User: What chemical problem does this site pose for a binder? The target is a deazaflavin-dependent oxidoreductase of the nitroreductase family, from Actinomycetota.

Target sequence: MPPWAVGTVQGVDDRLVTRLAATRTIEITTIGRRSGQSVRIEIWWFHFENRFIITGTPGRRGWLANLRAEPRMTVHALGQDLPASARLVTDRAFRRRFFTQPNAEVGWYLSQSSLDELVDTAPMIEALLTT

Starting minibinder, 86 residues: QRRLIQLLIQMLRQFEEQMERMRRRHAQRRARRRARRRLAGSSSADGDDDDDDYEDDDEQYYAEMSFFMRQYQQMQQLLRLLMANQ

The predicted pose of the binder on its target:
């Protein structure tokens, strides 16, 4: 990174990222695909390979449907409201590494579905913090 | 010994209280969702699975409750072993 770019890139401070990476249960606000109204839920997120990942077991998920229609979202964590954008995570190699990481909460997903099913069909997005 | 057993009993009570709070919070979120649907007067009336959707809260609740239940059961087993060896 060129020296003049240090501290000028739009994004979240590294100290905040470190604190956020230590959180698990957060809230997110999405825009309802049918109503256009804000929908706020509790959900786990995971900091893994320098990405913030939101996932679930296979099946229909309202949060995924909303984010596919409108990828802008808000992450509520550490008493802050952080604007973000969702990006689908479709790379099977990354998805397999994620679900095989040594993490007890990730183990819950494996208790509900096979690894192959999670890799193939689990909803998964990256939350890209935009401030 | 006896002090450890008493601490485990206290920790089990704390886990029970936390799980009960989680159940109540989950029930309250579901009740608020149903109330909002009724007040909005929308065609997404009772049982519409395509709503903007509160199923998401159910999965998170089941994930967290499963995690607490497993820990609670492990602590119960430890307590039973300690009491059997007195």
């Amino acid at each position: 990174m060129p020296p003049w770019a240090v501290g000028t890139v739009q994004g979240v401070d590294d100290r905040l990222v470190t604190r956020l990476a230590a959180t698990r249960t957060i809230e997110i606000t999405t825009i309802g695909r049918r109503s256009g109204q804000s929908v706020r839920i509790e959900i786990w997120w995971f900091h893994f390979e320098n990405r913030f990942i939101i996932t679930g077991t296979p099946g229909r998920r309202g949060w995924l449907a909303n984010l596919r229609a409108e990828p802008r979202m808000t992450v509520h964590a550490l008493g802050q409201d952080l604007p973000a954008s969702a990006r689908l995570v479709t790379d099977r190699a990354f998805r397999r590494r994620f679900f095989t990481q040594p993490n007890a909460e990730v183990g819950w997903y494996l208790s509900q579905s096979s690894l192959d099913e999670l890799v193939d069909t689990a909803p998964m997005i990256e939350a890209l913090l935009t401030t | 010994q006896r002090r450890l057993i008493q601490l485990l009993i206290q920790m089990l009570r704390q886990f029970e209280e936390q799980m009960e709070r989680m159940r109540r919070r989950h029930a309250q979120r579901r009740a608020r969702r149903r109330a909002r649907r009724r007040l909005a007067g929308s065609s997404s009336a009772d049982g519409d699975d395509d709503d903007d959707d509160y199923e998401d809260d159910d999965e998170q609740y089941y994930a967290e409750m499963s995690f607490f239940m497993r820990q609670y059961q492990q602590m119960q087993q430890l307590l039973r072993l300690l009491m059997a060896n007195q």

Advisor: The site mixes arginine-rich loops, strands with exposed backbone and a glutamate, and several aromatic side chains. A binder has to reconcile charge, hydrogen bonding and ring contacts on one surface, here mostly with its second helix. All structures and outcomes that follow are computed predictions about the interface, not measurements.

User: What does Q60N do to the starting binder?

Advisor: Q60 lies against target E42, I43 and W44, hydrogen-bonding to the W44 backbone. The design ranks better and becomes the parent. Asparagine keeps that bond and adds one to target Y109, while the pose shifts and binder D57 reaches the backbone of target G62 and W63. The shorter amide probably allows a closer fit.

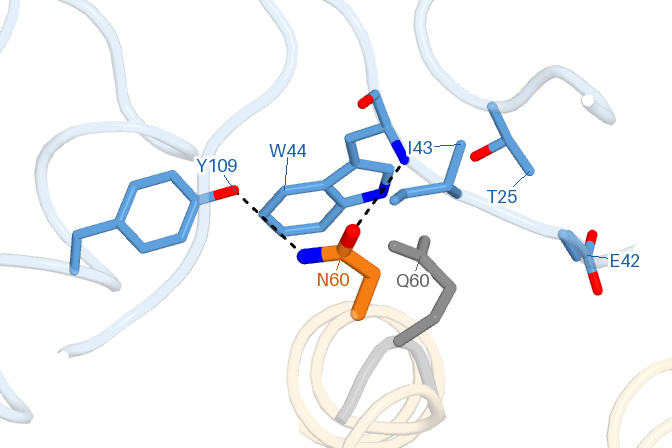
Q60N beside target E42, W44 and Y109, with the old side chain gray, the new one orange and target residues blue. Dashes in these pictures mark polar contacts in a single prediction; the text follows the consensus of the predictions, so the two can differ.

User: And D50N with F68L?

Advisor: D50 grazes target R34, and F68 has no stable partner. The modelled interaction gets weaker. Both positions keep much the same role, but the binder shifts and its D57 loses those backbone bonds. The local contacts don't explain why.

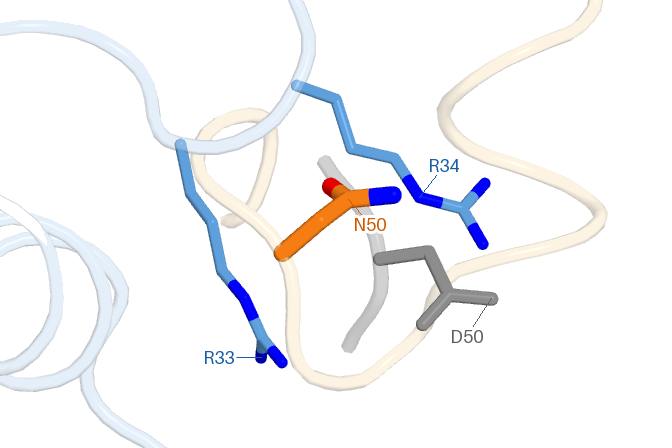
D50N near target R33 and R34.

User: How about D53Q, R70H and Q71M?

Advisor: D53 rests on target V39, while the other two make no lasting contact. This design ranks worse. Q53 bonds to the backbone of target G62 and binder D57 lets go of it, perhaps a poor exchange, though the replacements can't be judged separately.

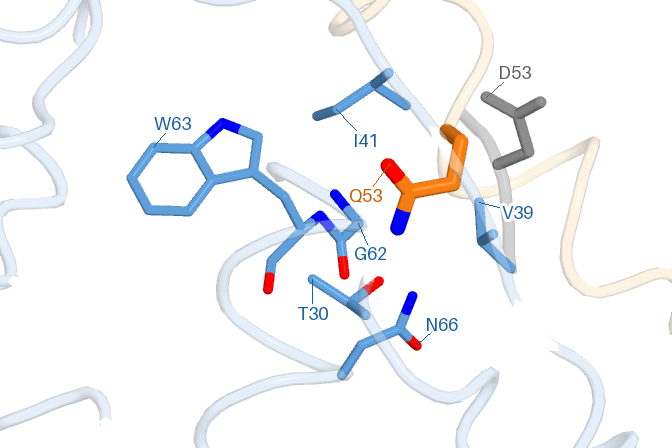
D53Q with target V39, G62 and W63.

User: What happens with A63F?

Advisor: A63 sits against target W44 and W108. The replacement is predicted to be severely damaging, and no reliable pose emerges. The ring may lack room with this parent's neighboring side chains and placement.

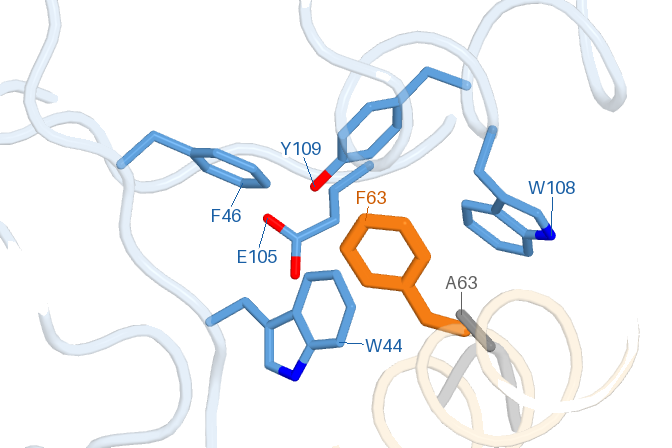
A63F among target W44, W108 and Y109.

User: What about D52E?

Advisor: D52 nestles by target G32, hydrogen-bonding to the backbone of R34 and S35 and to the S35 side chain. Predicted affinity is lower, and the binder's placement becomes uncertain. Since the charge is unchanged, the extra carbon probably spoils the fit to this loop.

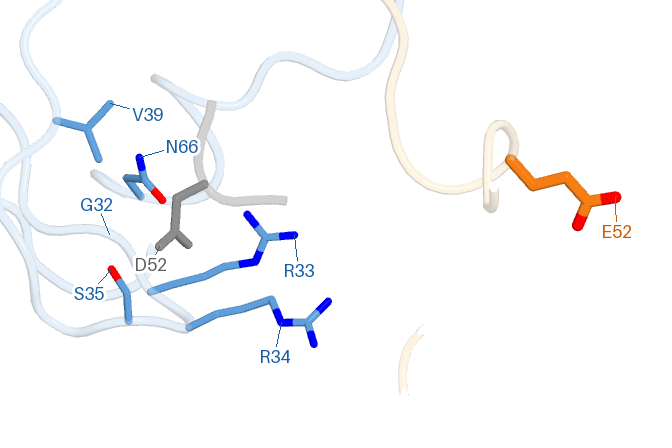
D52E laid onto the parent's pose, near target G32, R34 and S35.

User: Take R29A, Y54L and D57F together.

Advisor: R29, in the first helix, touches target I41. Y54 bonds to target R33 and lies along R60 to G62, and D57 bonds to the backbone of target G62 and W63. The design ranks far worse, without a dependable pose. Nonpolar side chains cannot supply those hydrogen bonds, which is a plausible cause.

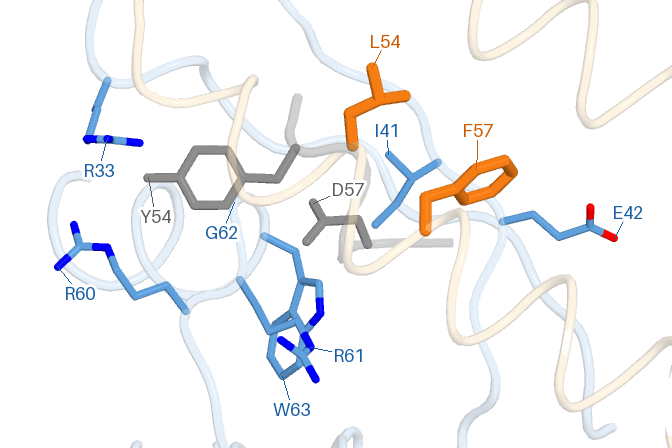
D57F and Y54L overlaid on the parent's pose, with target R33, G62 and W63.

User: And D51E, D56E and E64Q?

Advisor: D51 has no steady partner, D56 contacts target R61, and E64 bonds to target T25 near the like-charged E42. The modelled interaction weakens, and the pose is unresolved. Any relief of repulsion may be outweighed by lengthening the aspartates.

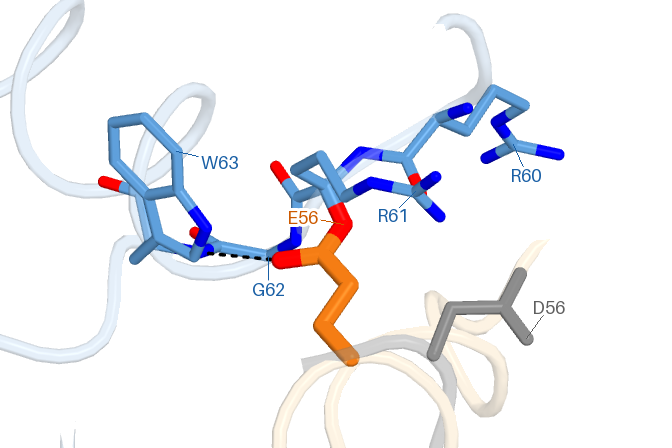
D56E near target R61, G62 and W63.

User: What if D49V accompanies A63F?

Advisor: D49 forms a salt bridge with target R60, and A63 meets the two tryptophans. Predicted affinity is much lower, with no trustworthy pose. Valine cannot make the salt bridge, but A63F alone already does comparable harm to this parent.

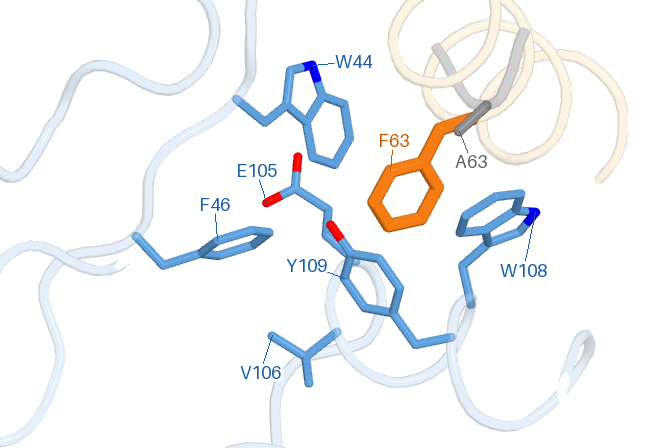
A63F with target W44, E105 and W108.

User: How do R25K and D49E fare?

Advisor: R25 pairs with target E42, and D49 with target R60. The design ranks worse and finds no convincing placement. Both charges survive, so the reach or shape of at least one side chain seems to matter.

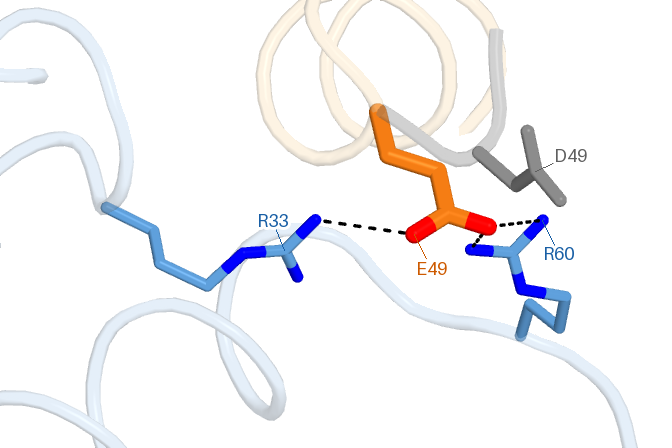
D49E beside target R33 and R60.

User: What about Y54F with N60R?

Advisor: Y54 hydrogen-bonds to target R33, and N60 to target Y109 and the W44 backbone. The pair is predicted to be damaging. The arginine gains a salt bridge with target E42 but drops both of asparagine's bonds, F54 loses contact, and the pose moves. One new ion pair apparently does not repay those losses.

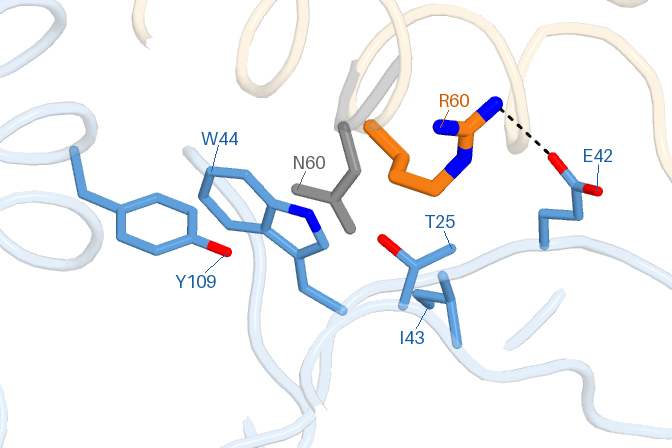
N60R among target T25, E42, W44 and Y109.

User: And S44G with E59A?

Advisor: S44, in a binder loop, just brushes target R34. E59 bonds to target T57, pairs with R61 and touches W108. The modelled interaction gets much weaker, leaving the pose in doubt. Losing the polar contacts of E59 is the likelier cause, though glycine may also loosen the loop.

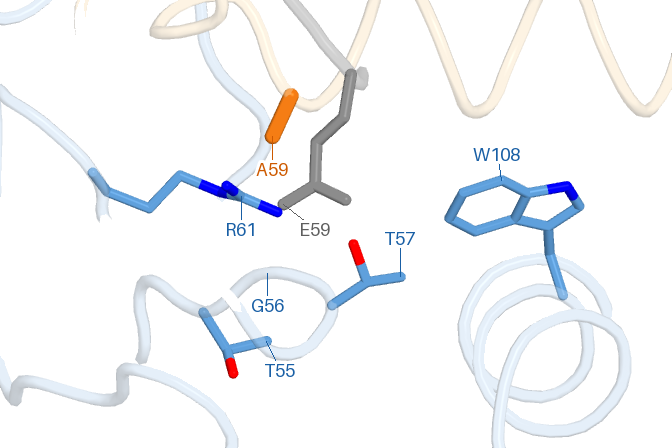
E59A near target T57, R61 and W108.

User: Consider Y54F, D57F and E59K.

Advisor: These hold target R33, the target's G62 and W63 backbone, and target T57 and R61, respectively. The design ranks far worse, and no credible complex forms. Lost hydrogen bonds and a lysine facing an arginine could both contribute.

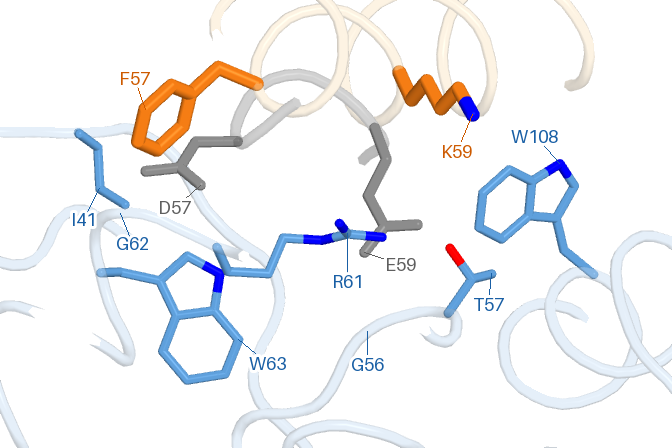
E59K and D57F superimposed on the parent's pose, with target T57, R61, G62 and W63.

User: What of D52A with E64L?

Advisor: D52 grips the target loop around S35, and E64 bonds to target T25. Predicted affinity falls sharply, with no settled pose. Neither new side chain can hydrogen-bond, and the sensitivity already seen at binder position 52 makes it a suspect.

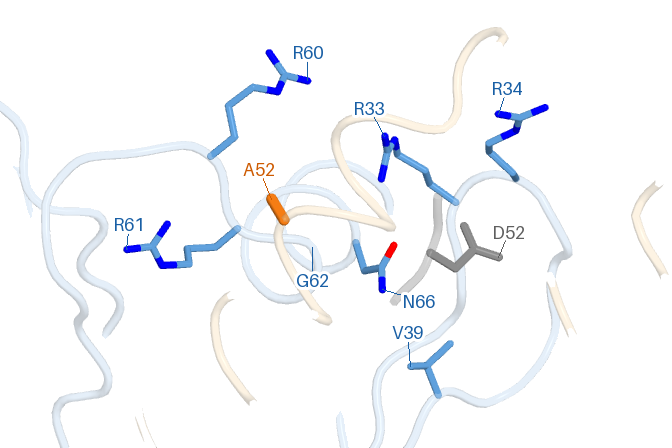
D52A placed on the parent's pose, near target R33, R34 and N66.

User: How about E59H, A63F and E64Y?

Advisor: E59 engages target T57 and R61, A63 touches target W44 and W108, and E64 bonds to target T25 close to E42. The design ranks far better and is the new parent. In a shifted pose, H59 bonds to target T57 and R61, while F63 fits against T57, W108, Y109 and Q112. Y64 covers target I43 and W44 and bonds to the W44 backbone. Binder D56 takes over the bonds to target G62 and W63 from D57.

Since A63F alone is damaging, its partners probably enable a placement that accommodates the ring. Removing the acid near target E42 may also help, but the credit belongs to the combination.

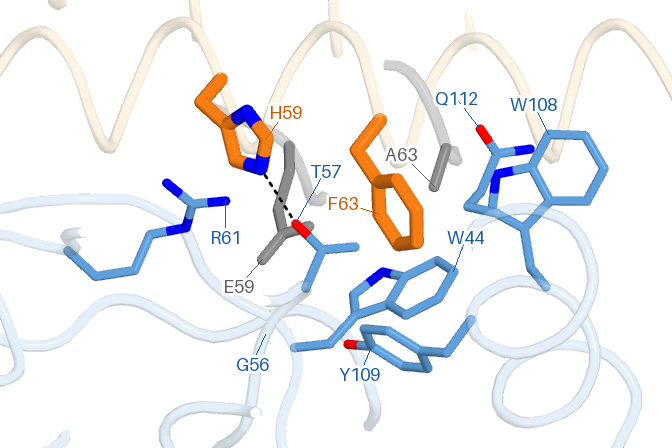
E59H and A63F with target T57, R61, W108, Y109 and Q112.

User: From there, what do N60V and F63Y do?

Advisor: N60 now bonds to the backbone of target E42, and F63 lies by target W108 and Y109. They are predicted to be highly damaging, and the pose becomes unreliable. Valine's side chain cannot hydrogen-bond, and the added hydroxyl may crowd the ring's niche. Either could be responsible.

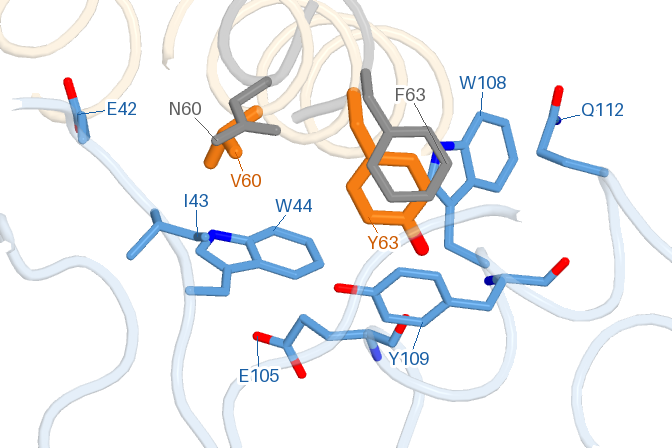
F63Y and N60V laid over the parent's pose, with target E42, W108 and Y109.

User: And A40R with D53Q?

Advisor: A40, in the first helix, has no regular contact. D53 pairs with target R33, bonds to N66 and touches V39 and G62. The modelled interaction gets stronger, so this becomes the parent. Q53 stays against target V39 and bonds to the target's R40 backbone, and binder D49 gains a bond to the target's S35 backbone. The new arginine finds no steady partner. Glutamine's reach may suit this pose, unlike its earlier setting, but an indirect effect of A40R remains possible.

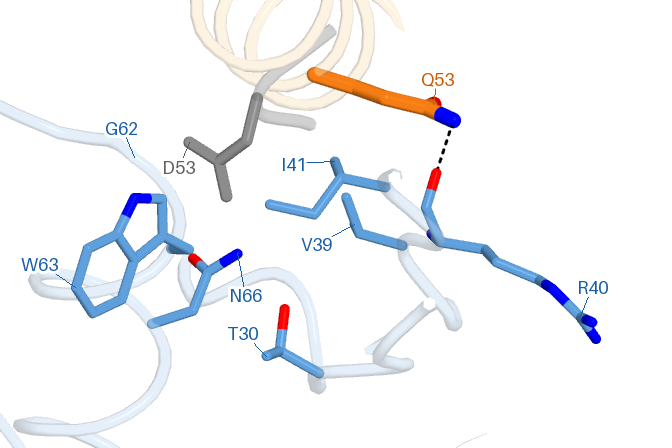
D53Q beside target V39, R40 and N66.

User: What about D56L and N60L?

Advisor: D56 bonds to the backbone of target G62 and W63, and N60 to that of target E42. Predicted affinity is far lower, with no well-defined pose. Leucines would probably leave those backbone groups covered but without partners.

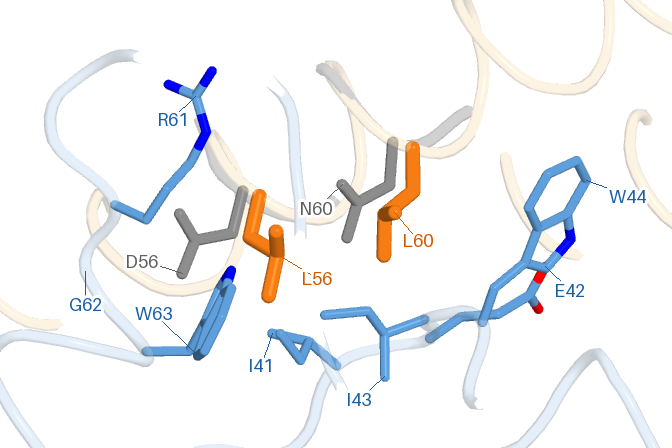
D56L and N60L overlaid on the parent's pose, with target E42, G62 and W63.

User: How does M22L with D58N turn out?

Advisor: Neither original residue contacts the target consistently. The design ranks about the same, and the parent stays. L22 skims target E42 and N58 remains unengaged, so both positions look peripheral.

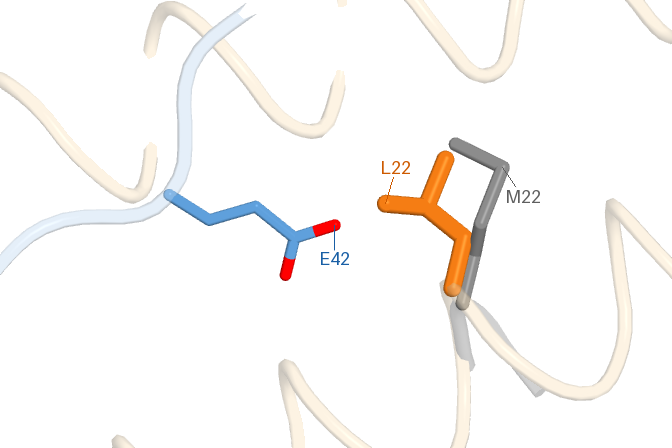
M22L near target E42.

User: And D48A?

Advisor: D48 leans on target R34. The replacement is predicted to be tolerated, with no real gain, so it is not kept. Alanine preserves the contact, suggesting that the charge adds little here.

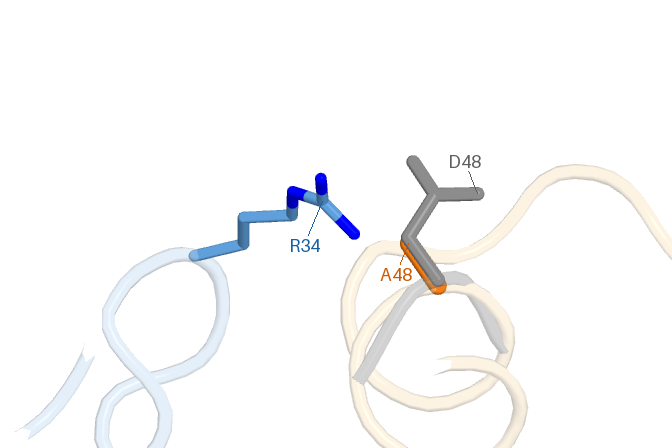
D48A beside target R34.

User: Which design is best overall?

Advisor: The one carrying A40R, D53Q, E59H, Q60N, A63F and E64Y. It ranks far better than the start, and its interface is predicted with confidence.

Final sequence: QRRLIQLLIQMLRQFEEQMERMRRRHAQRRARRRARRRLRGSSSADGDDDDDQYEDDDHNYYFYMSFFMRQYQQMQQLLRLLMANQ

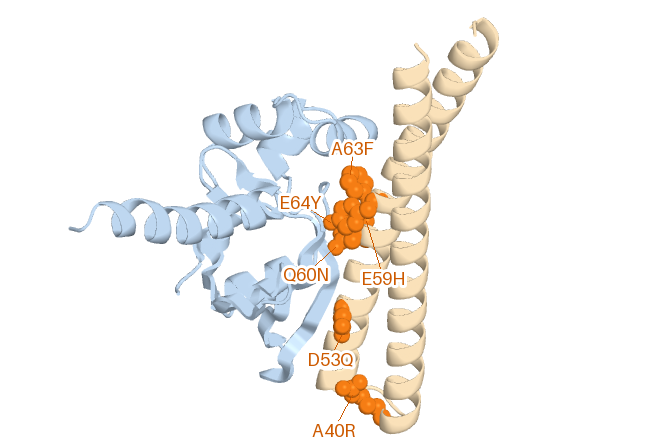
The final complex, with the target pale blue, the binder pale orange and side chains that differ from the start as orange spheres.

User: What does this target want from a binder?

Advisor: The predictions favor polar side chains that meet exposed target backbone: binder D49 at S35, Q53 at R40, D56 at G62 and W63, and D57 and N60 at E42. They also favor complementary charges, with binder D52 facing target R33 and R60, and binder R25 and R29 facing target E42.

Further along the helix, they favor H59, F63 and Y64 as a set, with histidine bonding to target T57 and R61, phenylalanine against W108 and Y109, and tyrosine on W44. Binder F67 and F68 extend that aromatic contact, while positions 22, 48 and 58 appear more forgiving.

They argue against swapping the backbone-binding residues for nonpolar ones, although that evidence comes from combined replacements. They also disfavor lengthening D52, at least in the earlier pose, and adding the ring at binder position 63 without its accompanying changes.